A glutamine at the end of a helix stands out in this site on a bacterial DsrE family protein, since all three binding loops of the starting nanobody (CDR1, CDR2 and CDR3) reach it. Beside it, two helices form a largely nonpolar patch with a charged rim.

Target sequence: MDGQHLHILWTNADPVVFDKMVLMYAVNSLVRGWWEKVTVILWGETSRLAAADPAVKERIVLAMEQGVKFSACITCAKELGVEQALRDMGLEVISWGPPLTELLKTRAPLLTV

Starting nanobody: QVQLVESGGGMVQPGGSLRLSCAASGFTFYRYNMAWVRRAPGKGPEWVSTIFVLFGFTYYADSVKGRFTISRDNAKNTLYLQMNSLKPEDTALYYCARFKATRGKFALKGIDYWGQGTQVTVSS

Predicted starting complex, target first:
Amino acid sequence: MDGQHLHILWTNADPVVFDKMVLMYAVNSLVRGWWEKVTVILWGETSRLAAADPAVKERIVLAMEQGVKFSACITCAKELGVEQALRDMGLEVISWGPPLTELLKTRAPLLTV
Amino acid sequence: QVQLVESGGGMVQPGGSLRLSCAASGFTFYRYNMAWVRRAPGKGPEWVSTIFVLFGFTYYADSVKGRFTISRDNAKNTLYLQMNSLKPEDTALYYCARFKATRGKFALKGIDYWGQGTQVTVSS
């Protein structure tokens, strides 16, 4: 089951990278059945981008309605002052250090962007 | 309160064209994936085509690929199916359908609302 769950560690905050790579692949992957689950992990400047850019925010909300999970690192979100904004959008906000370490140690499907 | 009303069906000779329309109301149209499904005489429902909210991705059954084009106009809350090079085997009742949630390749399980259908008949 874990082999059918893709995690995308999304750190590149260029809005074109988000829309034309991260979002496009995540959504298409679910629609086409390439992955059973897709989780996009926001860590770093992408947490600020998601909270502050209305166009990015709207597309994240639409993608969540399509079944893509978005989850942000809580420590990063607090330091950037965006924790509540991300929670208000419906994102999961949790500690990602241990879960990311587990993904790496188990060689789970993980794409870094 | 969700309503899907299909129109544009009719009789056409093989090789002809028809354009189906589906007027949607009672929900926020642009936030939903939409599909066409058909039911030929004596057969169960067959998924025809889907159009997704993000990026305008479209997906077609092999039997109609290259001949049918799904499209949508979010300003008019309308879904379309352009059908070209029609064949007798395309004869069916065509339904507009709304998806409850996005899941994989097969649309039938995700459909939560159907229209009443519009009849397409392709015969010499």

Nothing here is tested at the bench: the structures and all changes in binding are computed predictions. Residues are numbered sequentially along each chain, not by an antibody scheme, and that target glutamine is Gln66. Each round alters the running best, initially the starting nanobody.

## Round 1: positions 52 and 55

Could F52Y with F55T boost the binder's affinity for the target?

Result: No, the pair is predicted to reduce binding greatly. In the starting CDR2, Phe52 rests on target Val31, and Phe55 covers target Asp19, Leu23 and Met24. The variant cannot be placed reliably, so its contacts are unknown, and this round alone cannot separate the two substitutions.

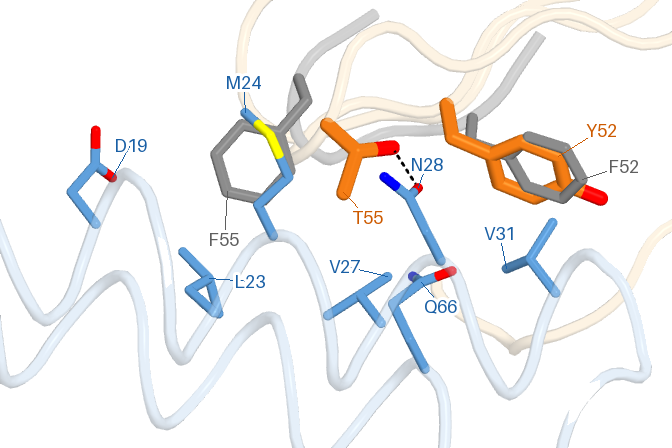
F52Y and F55T near target Met24 and Val31, with old side chains gray, new ones orange and target residues blue. Throughout, dashed lines are the polar contacts of just the one model drawn; a bond that most other predictions lack is treated as absent in the text.

## Round 2: position 52

Would F52Y alone hurt the binder's grip?

Result: No, it is predicted to improve it, and this variant becomes the running best. Tyr52 keeps the contact with target Val31, while binder Leu54 gains packing and a backbone hydrogen bond with target Arg59, and binder Ala101 reaches target Gln66. The added hydroxyl may subtly reseat the loops. This also casts suspicion on F55T in round 1.

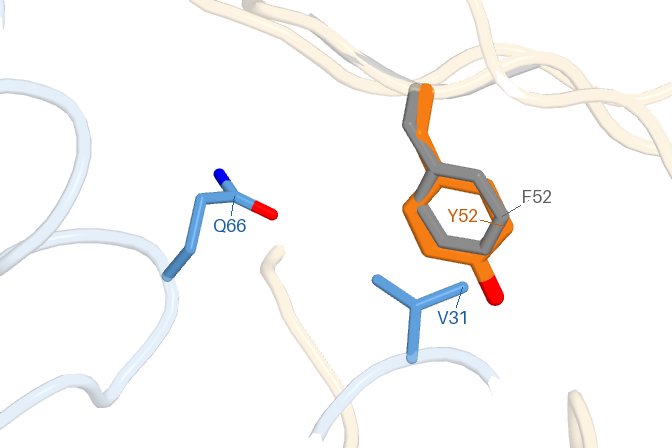
F52Y beside target Val31 and Gln66.

## Round 3: position 54

Does L54Y weaken binding?

Result: Yes, predicted binding falls sharply. Binder Leu54 sits between the helices, against target Val27, Arg59, Leu62 and Ala63. With tyrosine no dependable binding mode emerges, perhaps because its long, polar-tipped ring does not fit there.

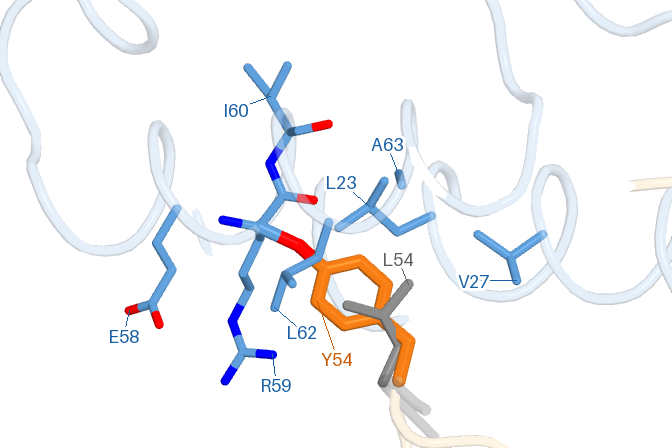
L54Y among target Val27, Arg59, Leu62 and Ala63.

## Round 4: position 54

Could L54I strengthen binding?

Result: No, it is expected to reduce it. Ile54 keeps most of leucine's contacts, including the backbone hydrogen bond, but stops packing against target Arg59. Binder Phe55 also loses target Val27, and binder Phe57 loses target Met24. Since leucine and isoleucine are similarly greasy, shape appears to matter here.

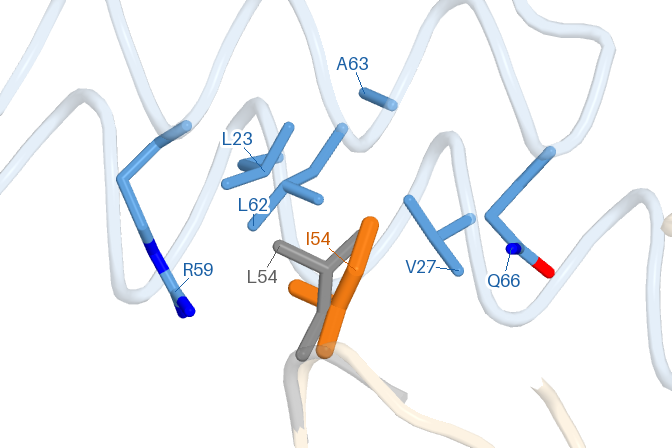
L54I among target Val27, Arg59, Leu62 and Ala63.

## Round 5: position 52

Would Y52I loosen the binder's hold?

Result: Yes, it is expected to weaken binding. Ile52 still meets target Val31, now joined by binder Phe106. However, binder Arg31 leaves target Leu62, binder Val53 leaves target Gln66, and binder Leu54 loses its hydrogen bond to target Arg59. A ring at position 52 may help position the surrounding residues.

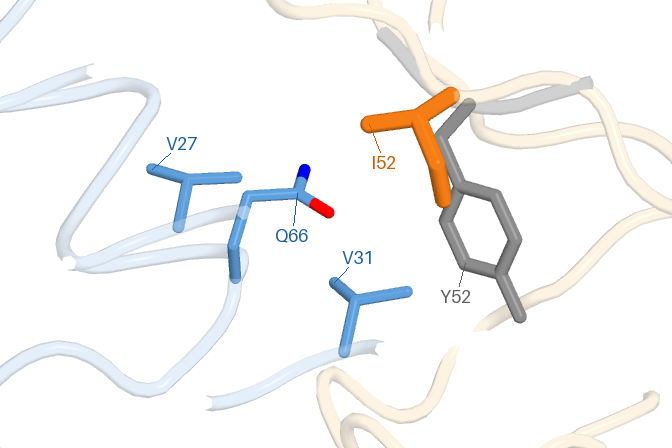
Y52I near target Val27, Val31 and Gln66.

## Round 6: positions 55 and 101

Does F55Y with A101E weaken binding?

Result: Yes, the predicted loss is large. Tyr55 adds hydrogen bonds to target Asp19 and the backbone of target Met24, but no longer touches target Val27. In CDR3, Glu101 gives up alanine's contact with target Gln66 and finds no stable partner. Binder Leu54 also parts from target Arg59, and binder Phe57 from target Met24. An unpaired charge could be costly, though neither substitution is tested alone.

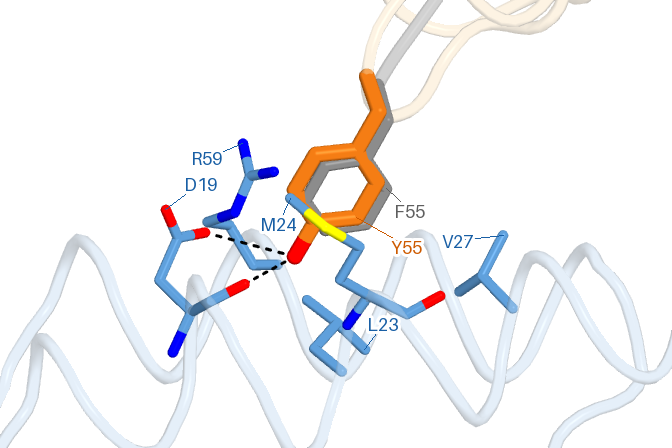
F55Y near target Asp19, Leu23 and Met24.

## Round 7: position 33

Could N33H raise the binder's affinity?

Result: No, it is predicted to lower it severely. Asn33 in CDR1 hydrogen-bonds to target Gln66, whereas the histidine variant has no trustworthy placement. Histidine can form hydrogen bonds too, but its bulkier ring may not match the geometry of the small amide.

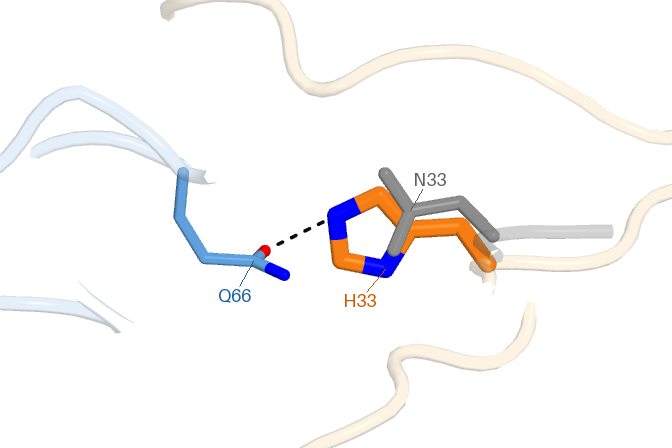
N33H beside target Gln66.

## Round 8: position 57

Would F57W hurt the binder's grip on the target?

Result: No, the modelled grip improves, and F57W joins F52Y in the running best. Like the phenylalanine before it, Trp57 in CDR2 lies across target Met24, Val27 and Asn28. Its broader ring may cover this helix face more fully, even though binder Phe55 loses touch with target Asp19 and Val27.

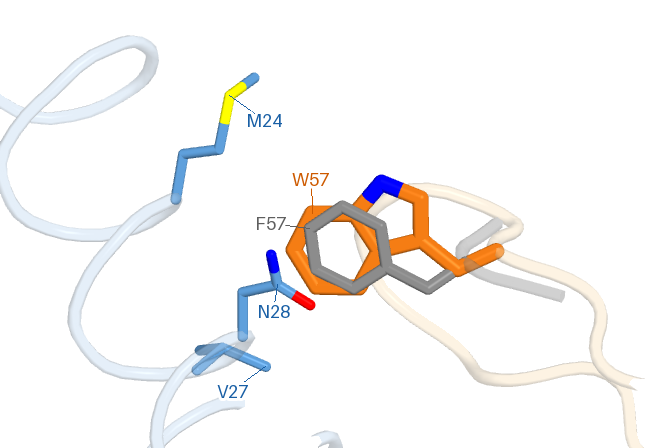
F57W against target Met24, Val27 and Asn28.

## Round 9: positions 30 and 53

Does Y30K with V53K weaken binding?

Result: Yes, computed binding is far weaker. Beforehand, Tyr30 in CDR1 hydrogen-bonds to target Glu58, and Val53 in CDR2 leans on target Gln66. Afterward, the arrangement of the complex is uncertain. Lysines might seem suited to the nearby target glutamates, but a long, charged chain may fit poorly in valine's place. Either substitution could be responsible.

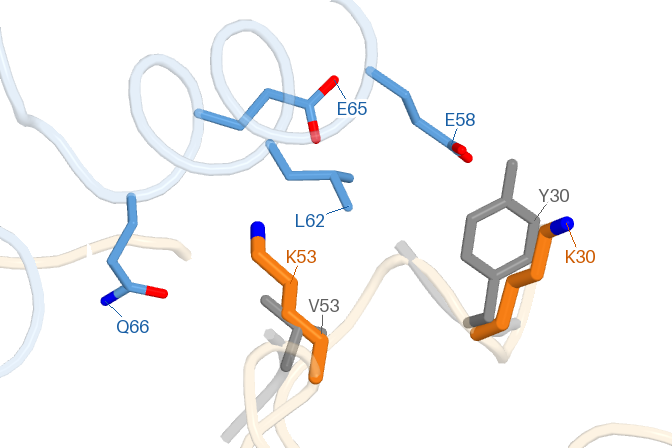
Y30K and V53K near target Glu58, Leu62, Glu65 and Gln66.

## Round 10: positions 55 and 59

Could F55V with Y59H boost affinity?

Result: No, the pair is expected to reduce it. Val55 touches target Met24, Val27 and Asn28 but lacks phenylalanine's contact with target Leu23. His59 lets go of target Val31 and Arg32. Binder Trp57 shifts onto those residues and off target Met24, while binder Leu54 trades target Arg59 for Leu23. The rearranged CDR2 apparently cannot make up for the smaller side chains.

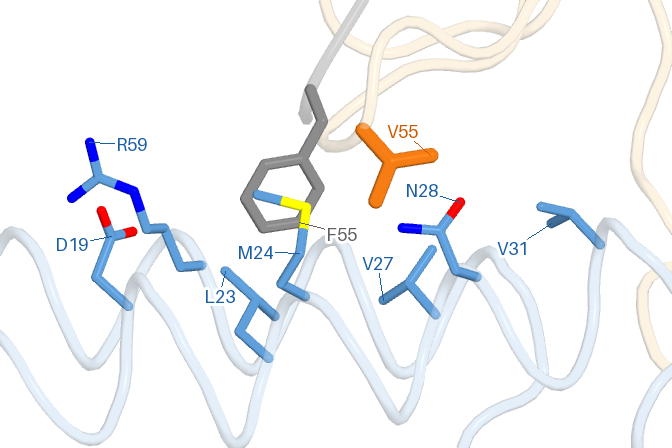
F55V near target Leu23, Met24, Val27 and Asn28.

## Round 11: positions 30 and 100

Would Y30S with K100D loosen the binder's hold?

Result: Yes, weaker binding is predicted. Ser30 lacks tyrosine's hydrogen bond to target Glu58. Asp100 in CDR3 loses lysine's salt bridge with target Glu65 and its backbone hydrogen bond to target Gln66, and binder Gly104 loses its backbone bond with target Leu30. Repulsion between Asp100 and target Glu65 is plausible, but its share of the loss is unknown.

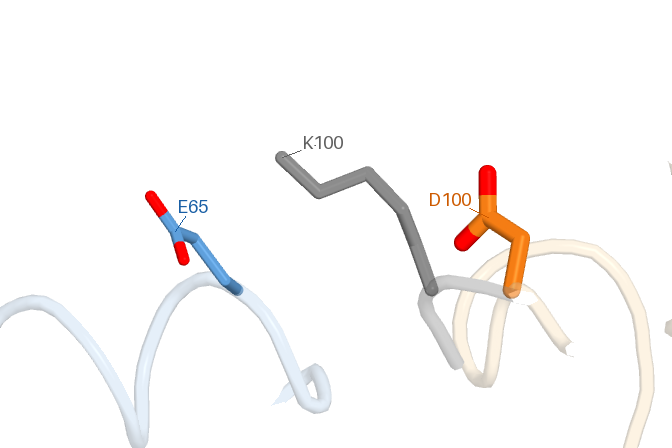
K100D beside target Glu65.

## Round 12: positions 31 and 54

Does R31H with L54Y weaken binding?

Result: Yes, a steep drop is predicted. Arg31 in CDR1 rests on target Leu62 and forms a salt bridge with target Glu65, which a shorter, mostly neutral histidine is unlikely to keep. Binder Leu54 is also removed from its seat between the helices, and no reliable complex results. Because L54Y alone is already very damaging, the effect of R31H remains unclear.

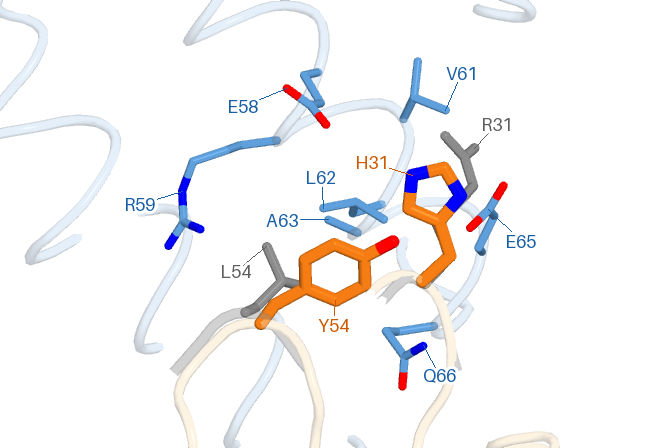
R31H and L54Y, laid onto the earlier design's pose, near target Arg59, Leu62, Ala63 and Glu65.

## Round 13: positions 53 and 55

Could V53Y with F55L strengthen binding?

Result: No, predicted binding is much weaker. The pair enlarges binder Val53, next to target Gln66, and removes the binder ring lying on target Leu23 and Met24. Crowding and lost coverage are both possible, but the variant's placement is too uncertain to tell.

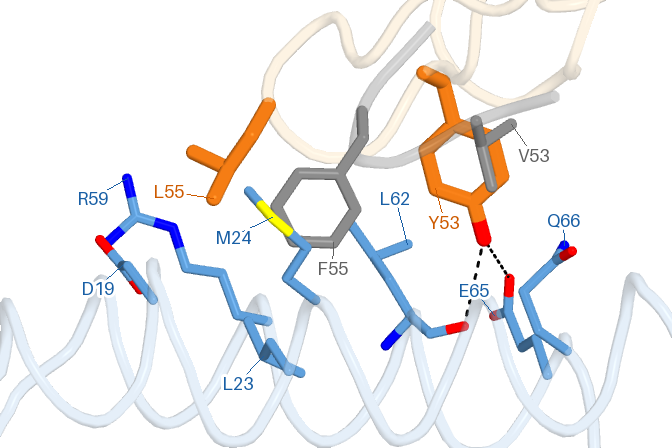
V53Y and F55L near target Leu23, Met24 and Gln66.

## Round 14: positions 55 and 104

Would F55Y with G104L hurt the binder's grip?

Result: No, it is expected to improve it, and both substitutions enter the running best. Tyr55 keeps the packing against target Leu23 and Met24 and adds hydrogen bonds to the target backbone at Asp19 and Met24. In CDR3, Leu104 bonds backbone to backbone with target Val31, where glycine pairs with target Leu30. Binder Thr102 gains packing on both and a hydrogen bond to the backbone of target Gln66, which binder Ala101 no longer touches.

F55Y also appears in round 6, so the accompanying substitution or the presence of binder Trp57 probably matters. Neither change can take sole credit.

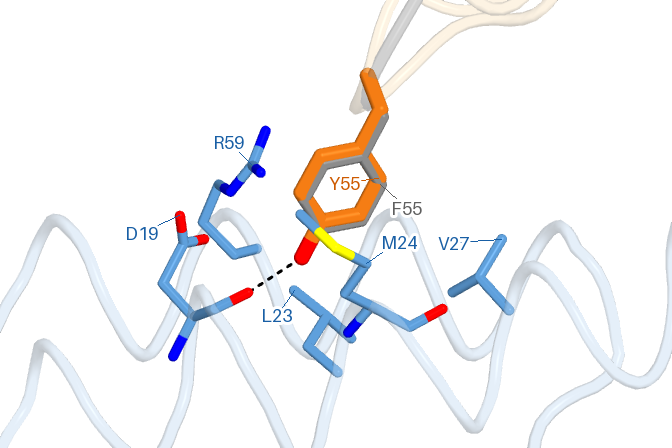
F55Y beside target Asp19, Leu23 and Met24.

## Round 15: position 54

Does L54Q weaken binding?

Result: Yes, modelled binding falls a long way. Leucine's packing against target Val27, Arg59, Leu62 and Ala63 gives way to a complex with no well-defined arrangement. Glutamine is similar in size, which suggests that its polar amide is unwelcome in this mostly nonpolar spot.

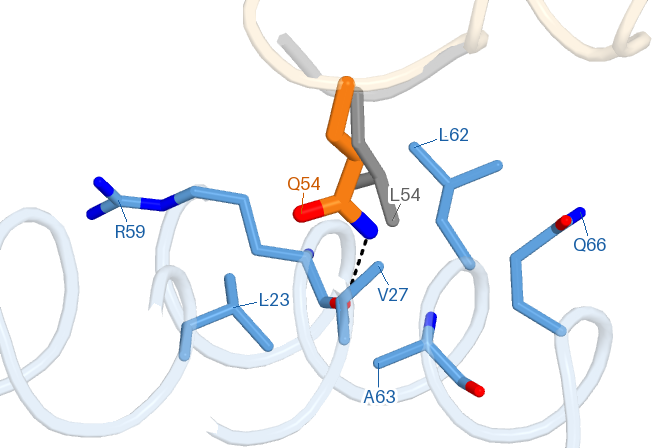
L54Q among target Val27, Arg59, Leu62 and Ala63.

## Round 16: position 57

Could W57S raise affinity?

Result: No, it is predicted to lower it. Binder Trp57 spans target Met24, Val27, Asn28 and Val31 in the running best, while Ser57 only grazes Asn28. Together with round 8, this suggests that the position rewards a broad nonpolar surface.

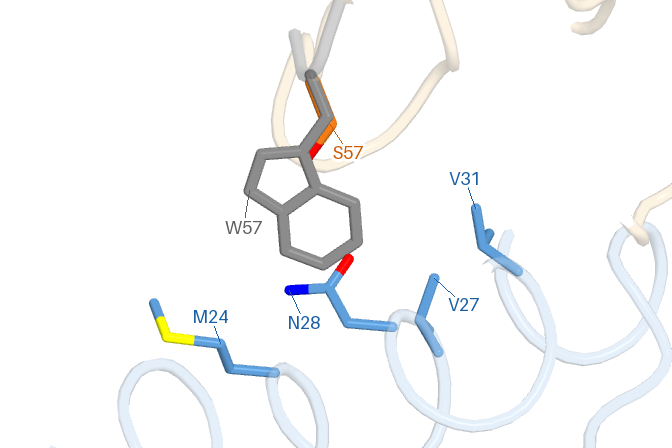
W57S near target Met24, Val27, Asn28 and Val31.

## Round 17: position 53

Would V53S loosen the binder's hold?

Result: Yes, it is predicted to weaken binding greatly. Ser53 replaces valine's packing against target Gln66 with a hydrogen bond, and binder Tyr55 gains another to target Asp19. These contacts do not explain so large a loss. Valine may support the loop's shape, and new hydrogen bonds do not always repay the cost of taking polar groups out of water.

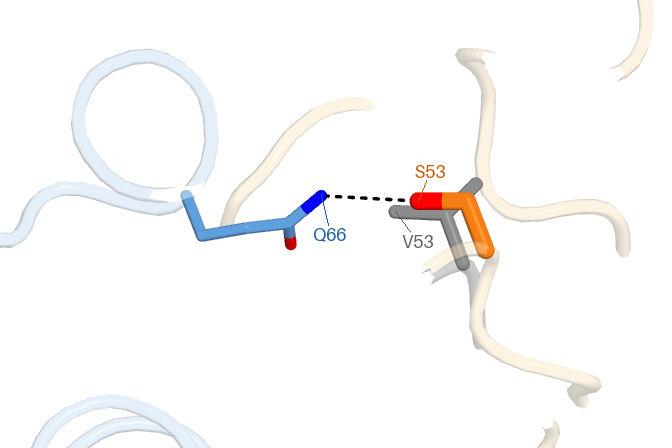
V53S beside target Gln66.

## What the target wants

The overall best is the design from round 14, carrying F52Y, F55Y, F57W and G104L. It is predicted to bind far better than the starting nanobody, and its interface is modelled with confidence.

Final nanobody: QVQLVESGGGMVQPGGSLRLSCAASGFTFYRYNMAWVRRAPGKGPEWVSTIYVLYGWTYYADSVKGRFTISRDNAKNTLYLQMNSLKPEDTALYYCARFKATRLKFALKGIDYWGQGTQVTVSS

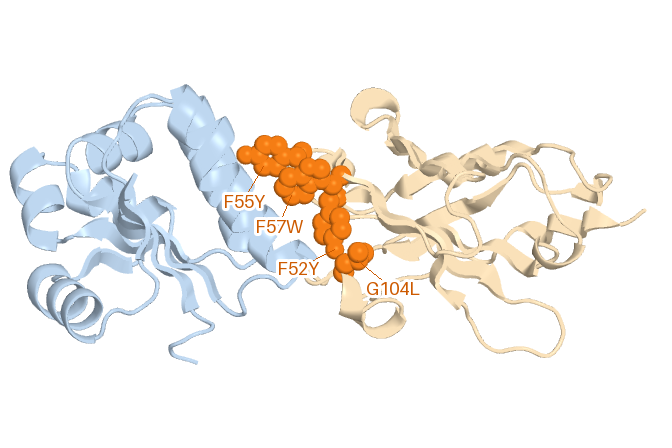
The whole final complex, with the target pale blue, the binder pale orange and the side chains that differ from the start as orange spheres.

The predictions favor a binder whose CDR2 covers the nonpolar faces of the target's helices. Leucine at position 54 fits among target Val27, Arg59, Leu62 and Ala63 better than isoleucine, tyrosine or glutamine, and compact, nonpolar valine is preferred at 53. Around them, aromatic side chains do best: tyrosine at 52 on target Val31, and tryptophan at 57 along the same helix. Tyrosines at 55 and 59 also belong to the favored design, the former reaching the target backbone with its hydroxyl, although the evidence for both comes from paired substitutions.

At the rim, the predictions favor keeping binder Asn33 on target Gln66. The best design also pairs binder Arg31 with target Glu65 and binder Arg103 with target Glu36, and it holds CDR3 to the target backbone through Thr102 and Leu104. The changes to avoid are polar or differently shaped side chains at 53 and 54, small replacements for the CDR2 rings and, more tentatively, acidic residues at 100 or 101, near target Glu65 and Gln66.